The target is a carboxymuconolactone decarboxylase-like domain-containing protein from Beauveria bassiana.

Target sequence: MDAELSTFLERHALQFEQSLGSRNWDITILSALTSGTHFATAAGKIYEYQTKRREFSTKAQRQSLIRRLRETLVKLVVISGVPKSFEAILGLASTIEDEDNDKTFSRSGWTPETIAVRGEDMNNRIYQGDADPVLRLLQPHQDFIFVLKDIVYGLFLSEDSSLSNLEAEIVLLSSLIIQNVPKEAIGHMKGLLRLGMKKEVLGSLVSAVGKVAEYMGMPVPTLPSVDDI

Starting nanobody, numbered sequentially along the chain: QVQLQESGGGLVQAGGSLRLSCAASGNTFSIGYMGWYRQAPGKEREFVAGIRGSATLYADSVKGRFTISRDNAKNTVYLQMNSLKPEDTAVYYCAAQLRNSFTAYWGQGTQVTVSS

In silico complex, binder last:
Amino acid sequence: MDAELSTFLERHALQFEQSLGSRNWDITILSALTSGTHFATAAGKIYEYQTKRREFSTKAQRQSLIRRLRETLVKLVVISGVPKSFEAILGLASTIEDEDNDKTFSRSGWTPETIAVRGEDMNNRIYQGDADPVLRLLQPHQDFIFVLKDIVYGLFLSEDSSLSNLEAEIVLLSSLIIQNVPKEAIGHMKGLLRLGMKKEVLGSLVSAVGKVAEYMGMPVPTLPSVDDI
Amino acid sequence: QVQLQESGGGLVQAGGSLRLSCAASGNTFSIGYMGWYRQAPGKEREFVAGIRGSATLYADSVKGRFTISRDNAKNTVYLQMNSLKPEDTAVYYCAAQLRNSFTAYWGQGTQVTVSS
């Protein structure tokens, strides 16, 4: 299993990087693998692959990678669940050499009030006032509104020191595709286009996640062409 | 049923200051969040500053130059803009979001032009 994931990365990572870009490919593949069947090994194996490359030859570069992979896993807590993300961070932690550990605590000093401001801002920027009318059905369900606004968007998705809000949407979409929730996935494909992602890159992202699903032996999700959205 | 009205925009030389106001009217007691956003021609609308209660948040590009404040008795939010740069030229929009729903309201915008 672990040897097979290392082989998969050796065969496909350069193609993923060419089609998705150097900043996007690893968080895309990590999100897909962690949301599927390879959650225990995904982060560690991606870290091993990346740290053999010249781009991560310094401690600072490796620590930057650690921050990005860790933040990806933190965001996945509210998307694909604590158990898979917990196994993933343990796998990553066991792979990091002690001297390379990054001790950044990006949410240090956050309060419930600043978290709420972040969540409301992120919602306003993503939807720009065009929130789905179906959300009015949530009005009597105040616990759910609170959790979505303050916890999902504010506490988890809005943190942007390691992953931009566009990169957070990449993590979210990659996971939704693997989870086979096409209605939500289509909505977030539209959101990525609103945030400025080119249709060609979005198409490559969907294709890359489909290749990861195939590798894991999972259903390949059917989604509309990016030209049709 | 909330209406937002921005004011205070205009033409100013680089290094100058402006103060924007956004007055909320209608059923305003449910408003929790108020914020300022801006959109330059050909660009996406971007966050400038937000406030809920005493908590504030600023875009990195405006930290130290802009200050958001709120007068709850008047249901008005302010944006004090100091040390203005030509890059701050945009239409500035006020937004409000209700505390306990996804319902949000936007103003019509006010133009800020910073000449070099």
């Amino acid at each position: 299993m672990d040897a097979e994931l290392s082989t998969f990365l050796e065969r496909h990572a350069l193609q993923f990087e060419q089609s998705l870009g150097s900043r996007n490919w690893d968080i895309t593949i990590l999100s897909a693998l962690t949301s599927g069947t390879h959650f225990a090994t995904a982060a560690g194996k991606i870290y091993e692959y990346q740290t053999k490359r010249r781009e991560f030859s310094t401690k600072a570069q490796r620590q930057s990678l650690i921050r990005r992979l860790r933040e990806t896993l933190v965001k996945l807590v509210v998307i694909s669940g604590v158990p898979k993300s917990f196994e993933a961070i343990l796998g990553l932690a066991s792979t990091i050499e002690d001297e390379d550990n990054d001790k950044t605590f990006s949410r240090s000093g956050w309060t419930p009030e600043t978290i709420a401001v972040r969540g409301e801002d992120m919602n306003n920027r993503i939807y720009q006032g065009d929130a789905d009318p179906v959300l009015r059905l949530l009005q009597p369900h105040q616990d759910f509104i609170f959790v979505l606004k303050d916890i999902v968007y504010g506490l988890f998705l809005s943190e942007d020191s390691s992953l931009s809000n566009l990169e957070a949407e990449i993590v979210l979409l990659s996971s939704l595709i693997i989870q086979n929730v096409p209605k939500e996935a289509i909505g977030h494909m539209k959101g990525l286009l609103r945030l400025g992602m080119k249709k060609e890159v979005l198409g490559s992202l969907v294709s890359a996640v489909g290749k990861v699903a195939e590798y894991m032996g999972m259903p390949v999700p059917t989604l509309p062409s990016v030209d049709d959205i | 049923q909330v209406q937002l009205q921005e004011s205070g925009g205009g033409l100013v030389q680089a290094g100058g200051s402006l103060r924007l106001s956004c007055a909320a009217s209608g059923n305003t007691f449910s408003i929790g969040y108020m914020g300022w956003y801006r959109q330059a021609p050909g660009k996406e609308r971007e966050f400038v500053a937000g406030i809920r209660g005493s908590a504030t948040l600023y875009a990195d590009s405006v930290k130290g130059r802009f200050t958001i404040s709120r007068d709850n008795a008047k249901n008005t939010v302010y944006l004090q803009m100091n040390s203005l740069k030509p890059e701050d030229t945009a239409v500035y929009y006020c937004a409000a979001q209700l505390r306990n729903s996804f319902t949000a309201y936007w103003g019509q915008g006010t133009q800020v032009t910073v000449s070099s």

All structures and binding changes below were predicted by computer rather than measured.

## Trial 1

The binder received Y33R in CDR1 and R99W in CDR3. Y33 had rested against the target's V117, E120 and D121, while R99 only grazed its K149. The predicted effect on binding was strongly negative. The variant could not be placed reliably, so contacts offered no explanation, and the starting design stayed.

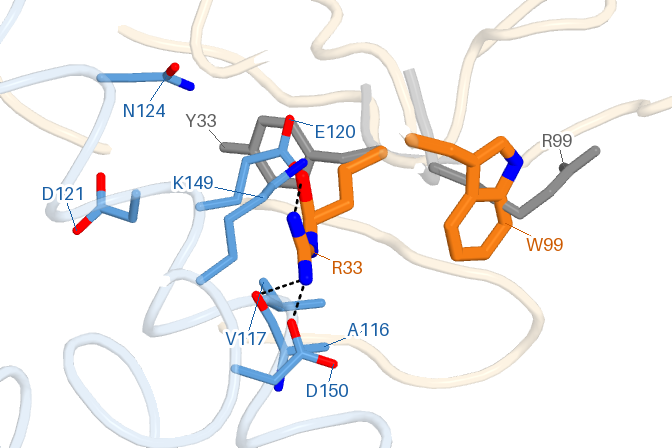
Y33R and R99W near target V117, E120, D121 and K149, with old side chains gray, new ones orange and target residues blue. The close-ups each come from a single predicted structure, whose polar contacts are dashed; some don't hold up in repeat predictions, and the text doesn't count them.

## Trial 2

N100S and F102S altered CDR3. N100 had formed a backbone hydrogen bond with target Q142, and F102 had packed against target N123, L135, L148 and K149. The variant's modelled hold on the target was weaker. Its placement was uncertain, but serine plausibly left a partly hydrophobic patch uncovered.

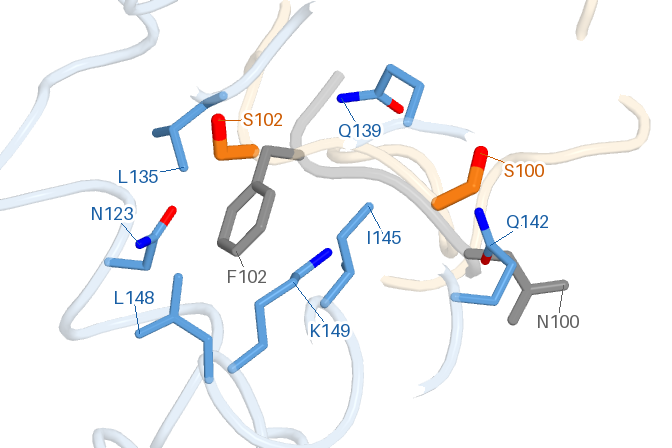
F102S and N100S near target L135, Q142, L148 and K149.

## Trial 3

L57N in CDR2 came with A95P in CDR3. L57 had lain against target V117 and R118, whereas A95 just reached target N124. Predicted affinity declined, and no dependable complex emerged. Asparagine may have covered the valine poorly, or proline may have strained the base of CDR3.

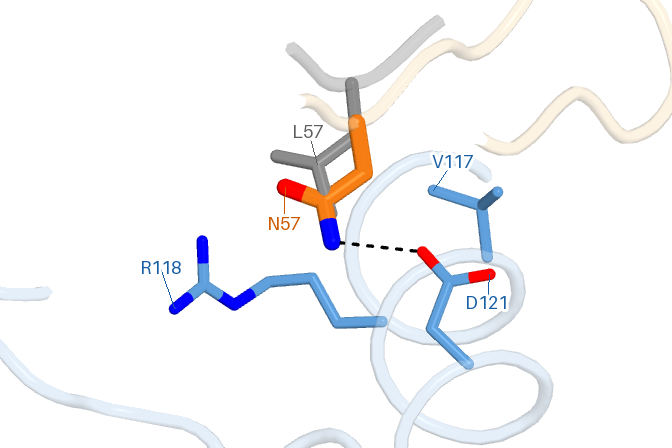
L57N beside target V117, R118 and D121.

## Trial 4

Y33V and L57D replaced two binder residues that packed on target V117. With both mutations, the complex was predicted to be less stable. The pose again remained uncertain, though a shorter side chain at 33 and a charge at 57 probably suited that nonpolar spot badly.

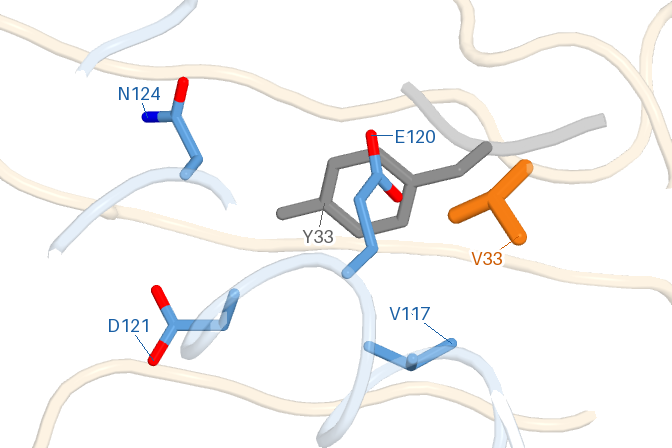
Y33V beside target V117, E120, D121 and N124.

## Trial 5

Q97N, N100Y and F102L changed CDR3. Q97 had touched target E120 and hydrogen-bonded to target N124 and K149. N100 had bonded to target Q142, and F102 had covered the patch around target L135. The computed effect on binding was strongly positive, making this the best design so far.

N97 hydrogen-bonded to the target's N124 and to both the side chain and backbone of its E120. Y100 packed against target Q142 and F146, while L102 lay on target L135 and K149 and made a backbone hydrogen bond with N123. The shorter residues at 97 and 102 may have seated the loop better, but no mutation could be credited alone.

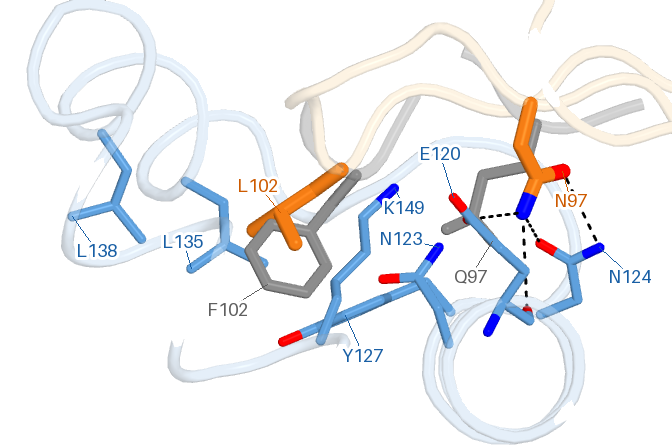
F102L and Q97N near target E120, N123, N124, L135 and K149.

## Trial 6

Y100R and T103L followed in CDR3. Y100 had leaned on target Q142 and F146, and T103 had only brushed target Q139. The binder's predicted hold was stronger, and both mutations were kept.

R100 made backbone hydrogen bonds with target Q139 and Q142, plus another hydrogen bond to Q142. L103 packed against target A131, L135 and R136. The pair probably helped by combining polar anchoring with wider hydrophobic coverage.

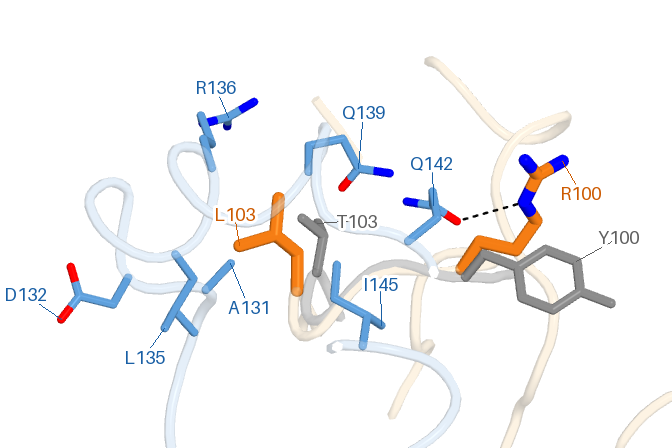
Y100R and T103L near target A131, L135, R136, Q139 and Q142.

## Trial 7

Y33T was paired with S101T in CDR3. Y33 had contacted target V117 and E120, while S101 had hydrogen-bonded to target Q139 and, through the backbone, K149. Predicted affinity fell sharply.

T33 kept the same neighbors, but T101 lost the Q139 bond, and binder N97 lost its bonds to target E120. Losing the aromatic ring or adding a branch at 101 may have disturbed this network.

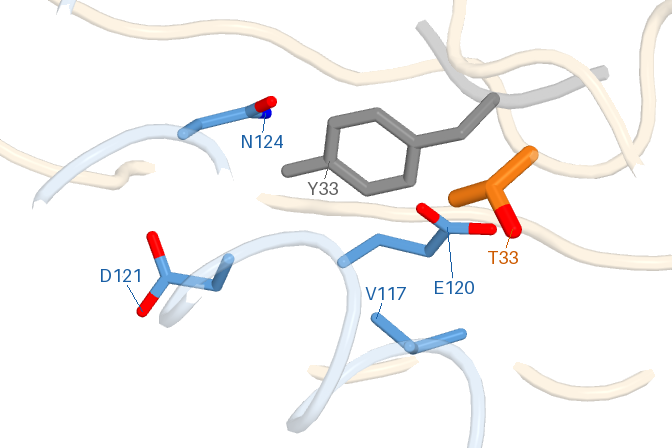
Y33T beside target V117, E120, D121 and N124.

## Trial 8

G50N in CDR2 joined R99N and L103F in CDR3. G50 and R99 had only skimmed target V117 and Q139, respectively, while L103 had covered target A131, L135 and R136. The modelled complex was much less stable.

N50 hydrogen-bonded to the backbone of target V117, N99 found no lasting partner, and F103 kept leucine's contacts. Binder Y33 lost its packing on V117, and N97 its bond to the target's E120 backbone, suggesting that the added bulk displaced useful neighbors.

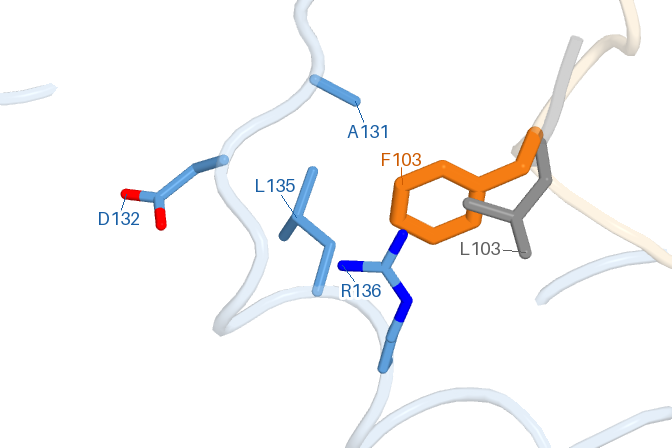
L103F near target A131, L135 and R136.

## Trial 9

R52Y in CDR2 accompanied L98D in CDR3. R52 had packed on target A116 and E120 and formed salt bridges with E120 and D150. L98 had made only glancing contact with target K149. The predicted effect was positive, and this became the best design so far.

Y52 lay against target E113, A116 and V117, and D98 made a backbone hydrogen bond with K149. Binder S54 also gained a backbone bond with target E113. Ring packing along the helix and the new bonds apparently outweighed the lost salt bridges.

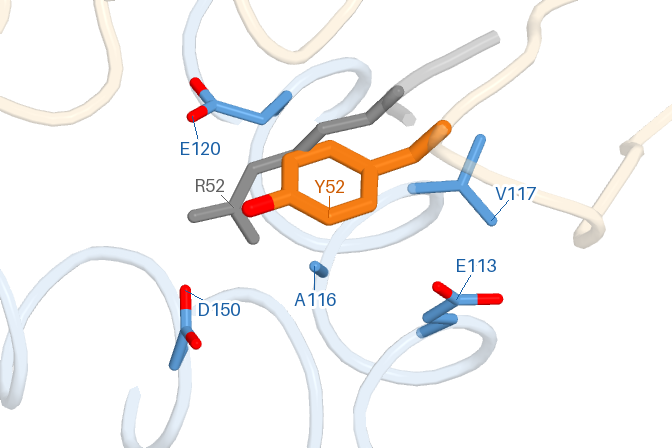
R52Y near target E113, A116, V117, E120 and D150.

## Trial 10

N97D and S101A came next. N97 had hydrogen-bonded to target E120 and N124, and S101 had a backbone bond with target K149. The binder's computed hold was much weaker.

A101 kept its bond. D97 formed a salt bridge with target K149, but lost asparagine's hydrogen bonds and put a negative charge beside target E120. Aspartate lacks the amide's hydrogen bond donor, so that loss and charge repulsion were the likely causes.

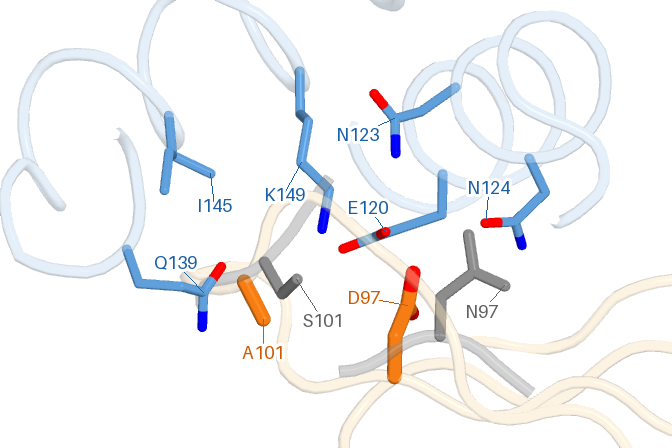
N97D and S101A near target E120, N124 and K149.

## Trial 11

This trial combined L57F, R100K and L103R. On the target, L57 had touched V117, R118 and D121, R100 had bonded to Q139 and Q142, and L103 had covered A131, L135 and R136. Modelled affinity declined.

F57 lost contact with target D121, K100 retained only a backbone bond with Q142, and R103 made no persistent contact. Arginine probably suited a mostly nonpolar patch beside the target's positive R136 poorly.

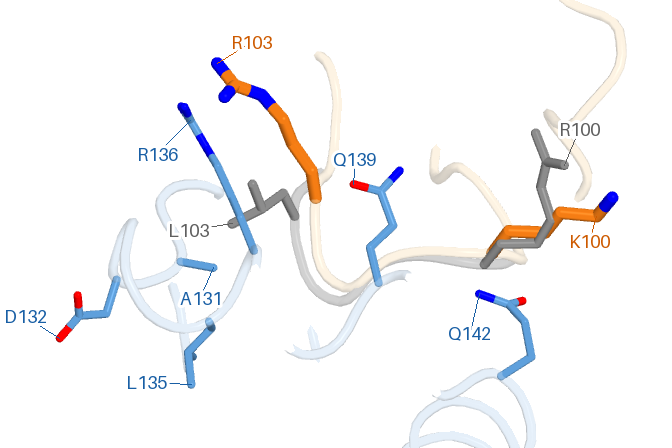
R100K and L103R near target L135, R136, Q139 and Q142.

## Trial 12

S101A returned, now with L102N. S101 had its backbone bond with target K149, while L102 had bonded to target N123 and packed on L135, L148 and K149. The complex was predicted to be less stable.

A101's backbone bond switched to target Q139. N102 touched target I145 and hydrogen-bonded to K149 and the L135 backbone, but binder D98 and R99 lost their backbone bonds with K149. The new polar contacts seemingly could not replace those bonds and leucine's packing.

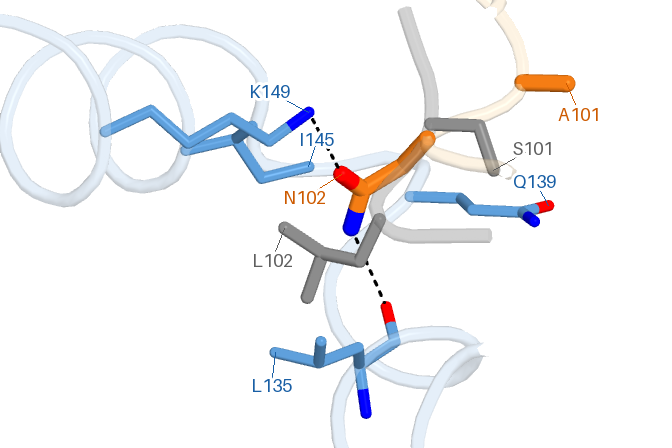
L102N and S101A near target L135, Q139, I145 and K149, with the old binder overlaid on the new pose.

## Trial 13

N97H and L102Y replaced the binder's amide beside target E120 and N124 and its leucine against target L135, L148 and K149. The predicted effect was strongly negative, and no trustworthy pose was found. The two rings may have crowded the loop, although phenylalanine had fitted at 102 in the starting design.

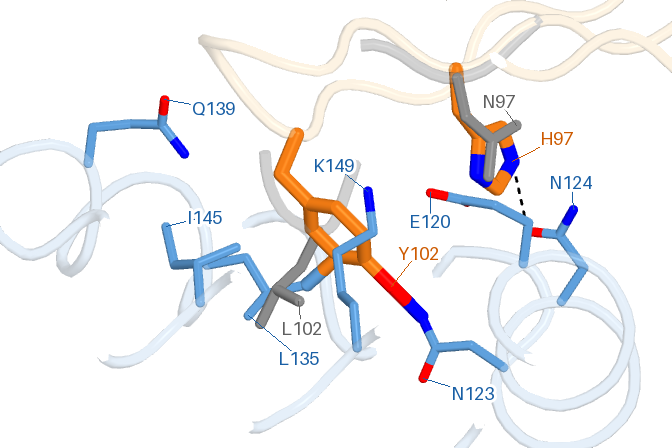
L102Y and N97H near target E120, N124, L135 and K149.

## Trial 14

A55S in CDR2 was combined with S101D and L103I. A55 had touched target E113, S101 had bonded to target K149, and L103 had covered target A131, L135 and R136. The binder's modelled hold was far weaker.

The binder shifted, none of the new residues kept a stable contact, and its N97, R99 and R100 lost hydrogen bonds involving backbone. The charge at 101 or altered branching at 103 may have unsettled CDR3.

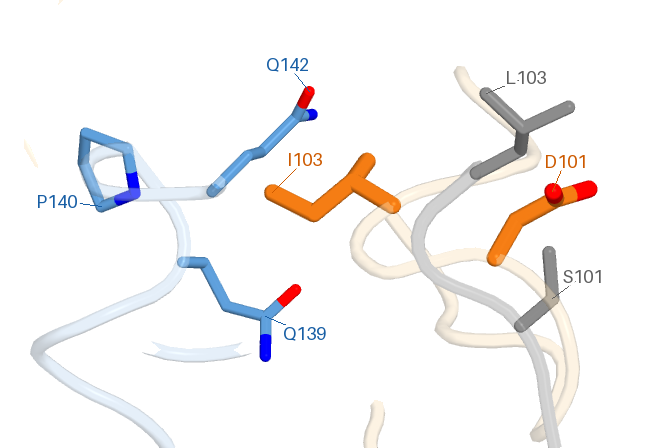
L103I and S101D near target Q139, P140 and Q142, with the old binder overlaid on the new pose.

## What the target wants

The best design came from trial 9 and carried R52Y, Q97N, L98D, N100R, F102L and T103L. Its interface was modelled with confidence, and its predicted binding was far stronger than the starting design's.

Final sequence: QVQLQESGGGLVQAGGSLRLSCAASGNTFSIGYMGWYRQAPGKEREFVAGIYGSATLYADSVKGRFTISRDNAKNTVYLQMNSLKPEDTAVYYCAANDRRSLLAYWGQGTQVTVSS

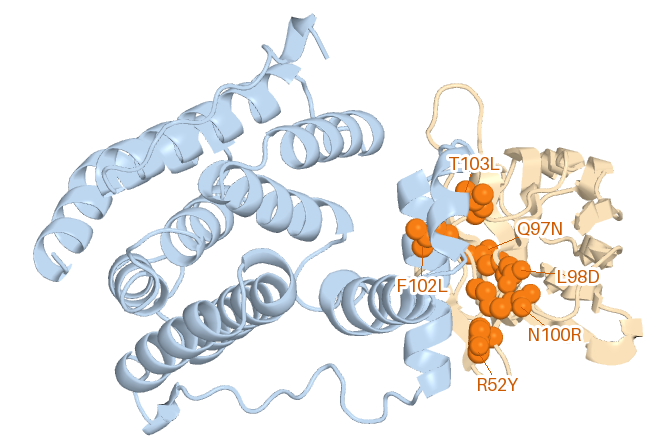
The final complex, with the target pale blue, the binder pale orange and the changed side chains as orange spheres.

The predictions favored aromatic and hydrophobic binder residues, Y33, Y52 and L57, around target V117, with framework Y37, F47 and W106 contacting the stretch from target D121 to G129. In CDR3, they favored a short neutral amide at 97 facing target E120 and N124, and leucines at 102 and 103 covering target L135. Between them, D98, R99, R100 and a small S101 supported backbone hydrogen bonds with target Q139, Q142 and K149.

Since mutations always came in groups, individual preferences remained inferences. The predictions argued against replacing Y33, placing an acid at 97, putting polar side chains at 57, 102 or 103, and enlarging 50 or 101. A new salt bridge or hydrogen bond was not enough when existing packing and hydrogen bonds were lost.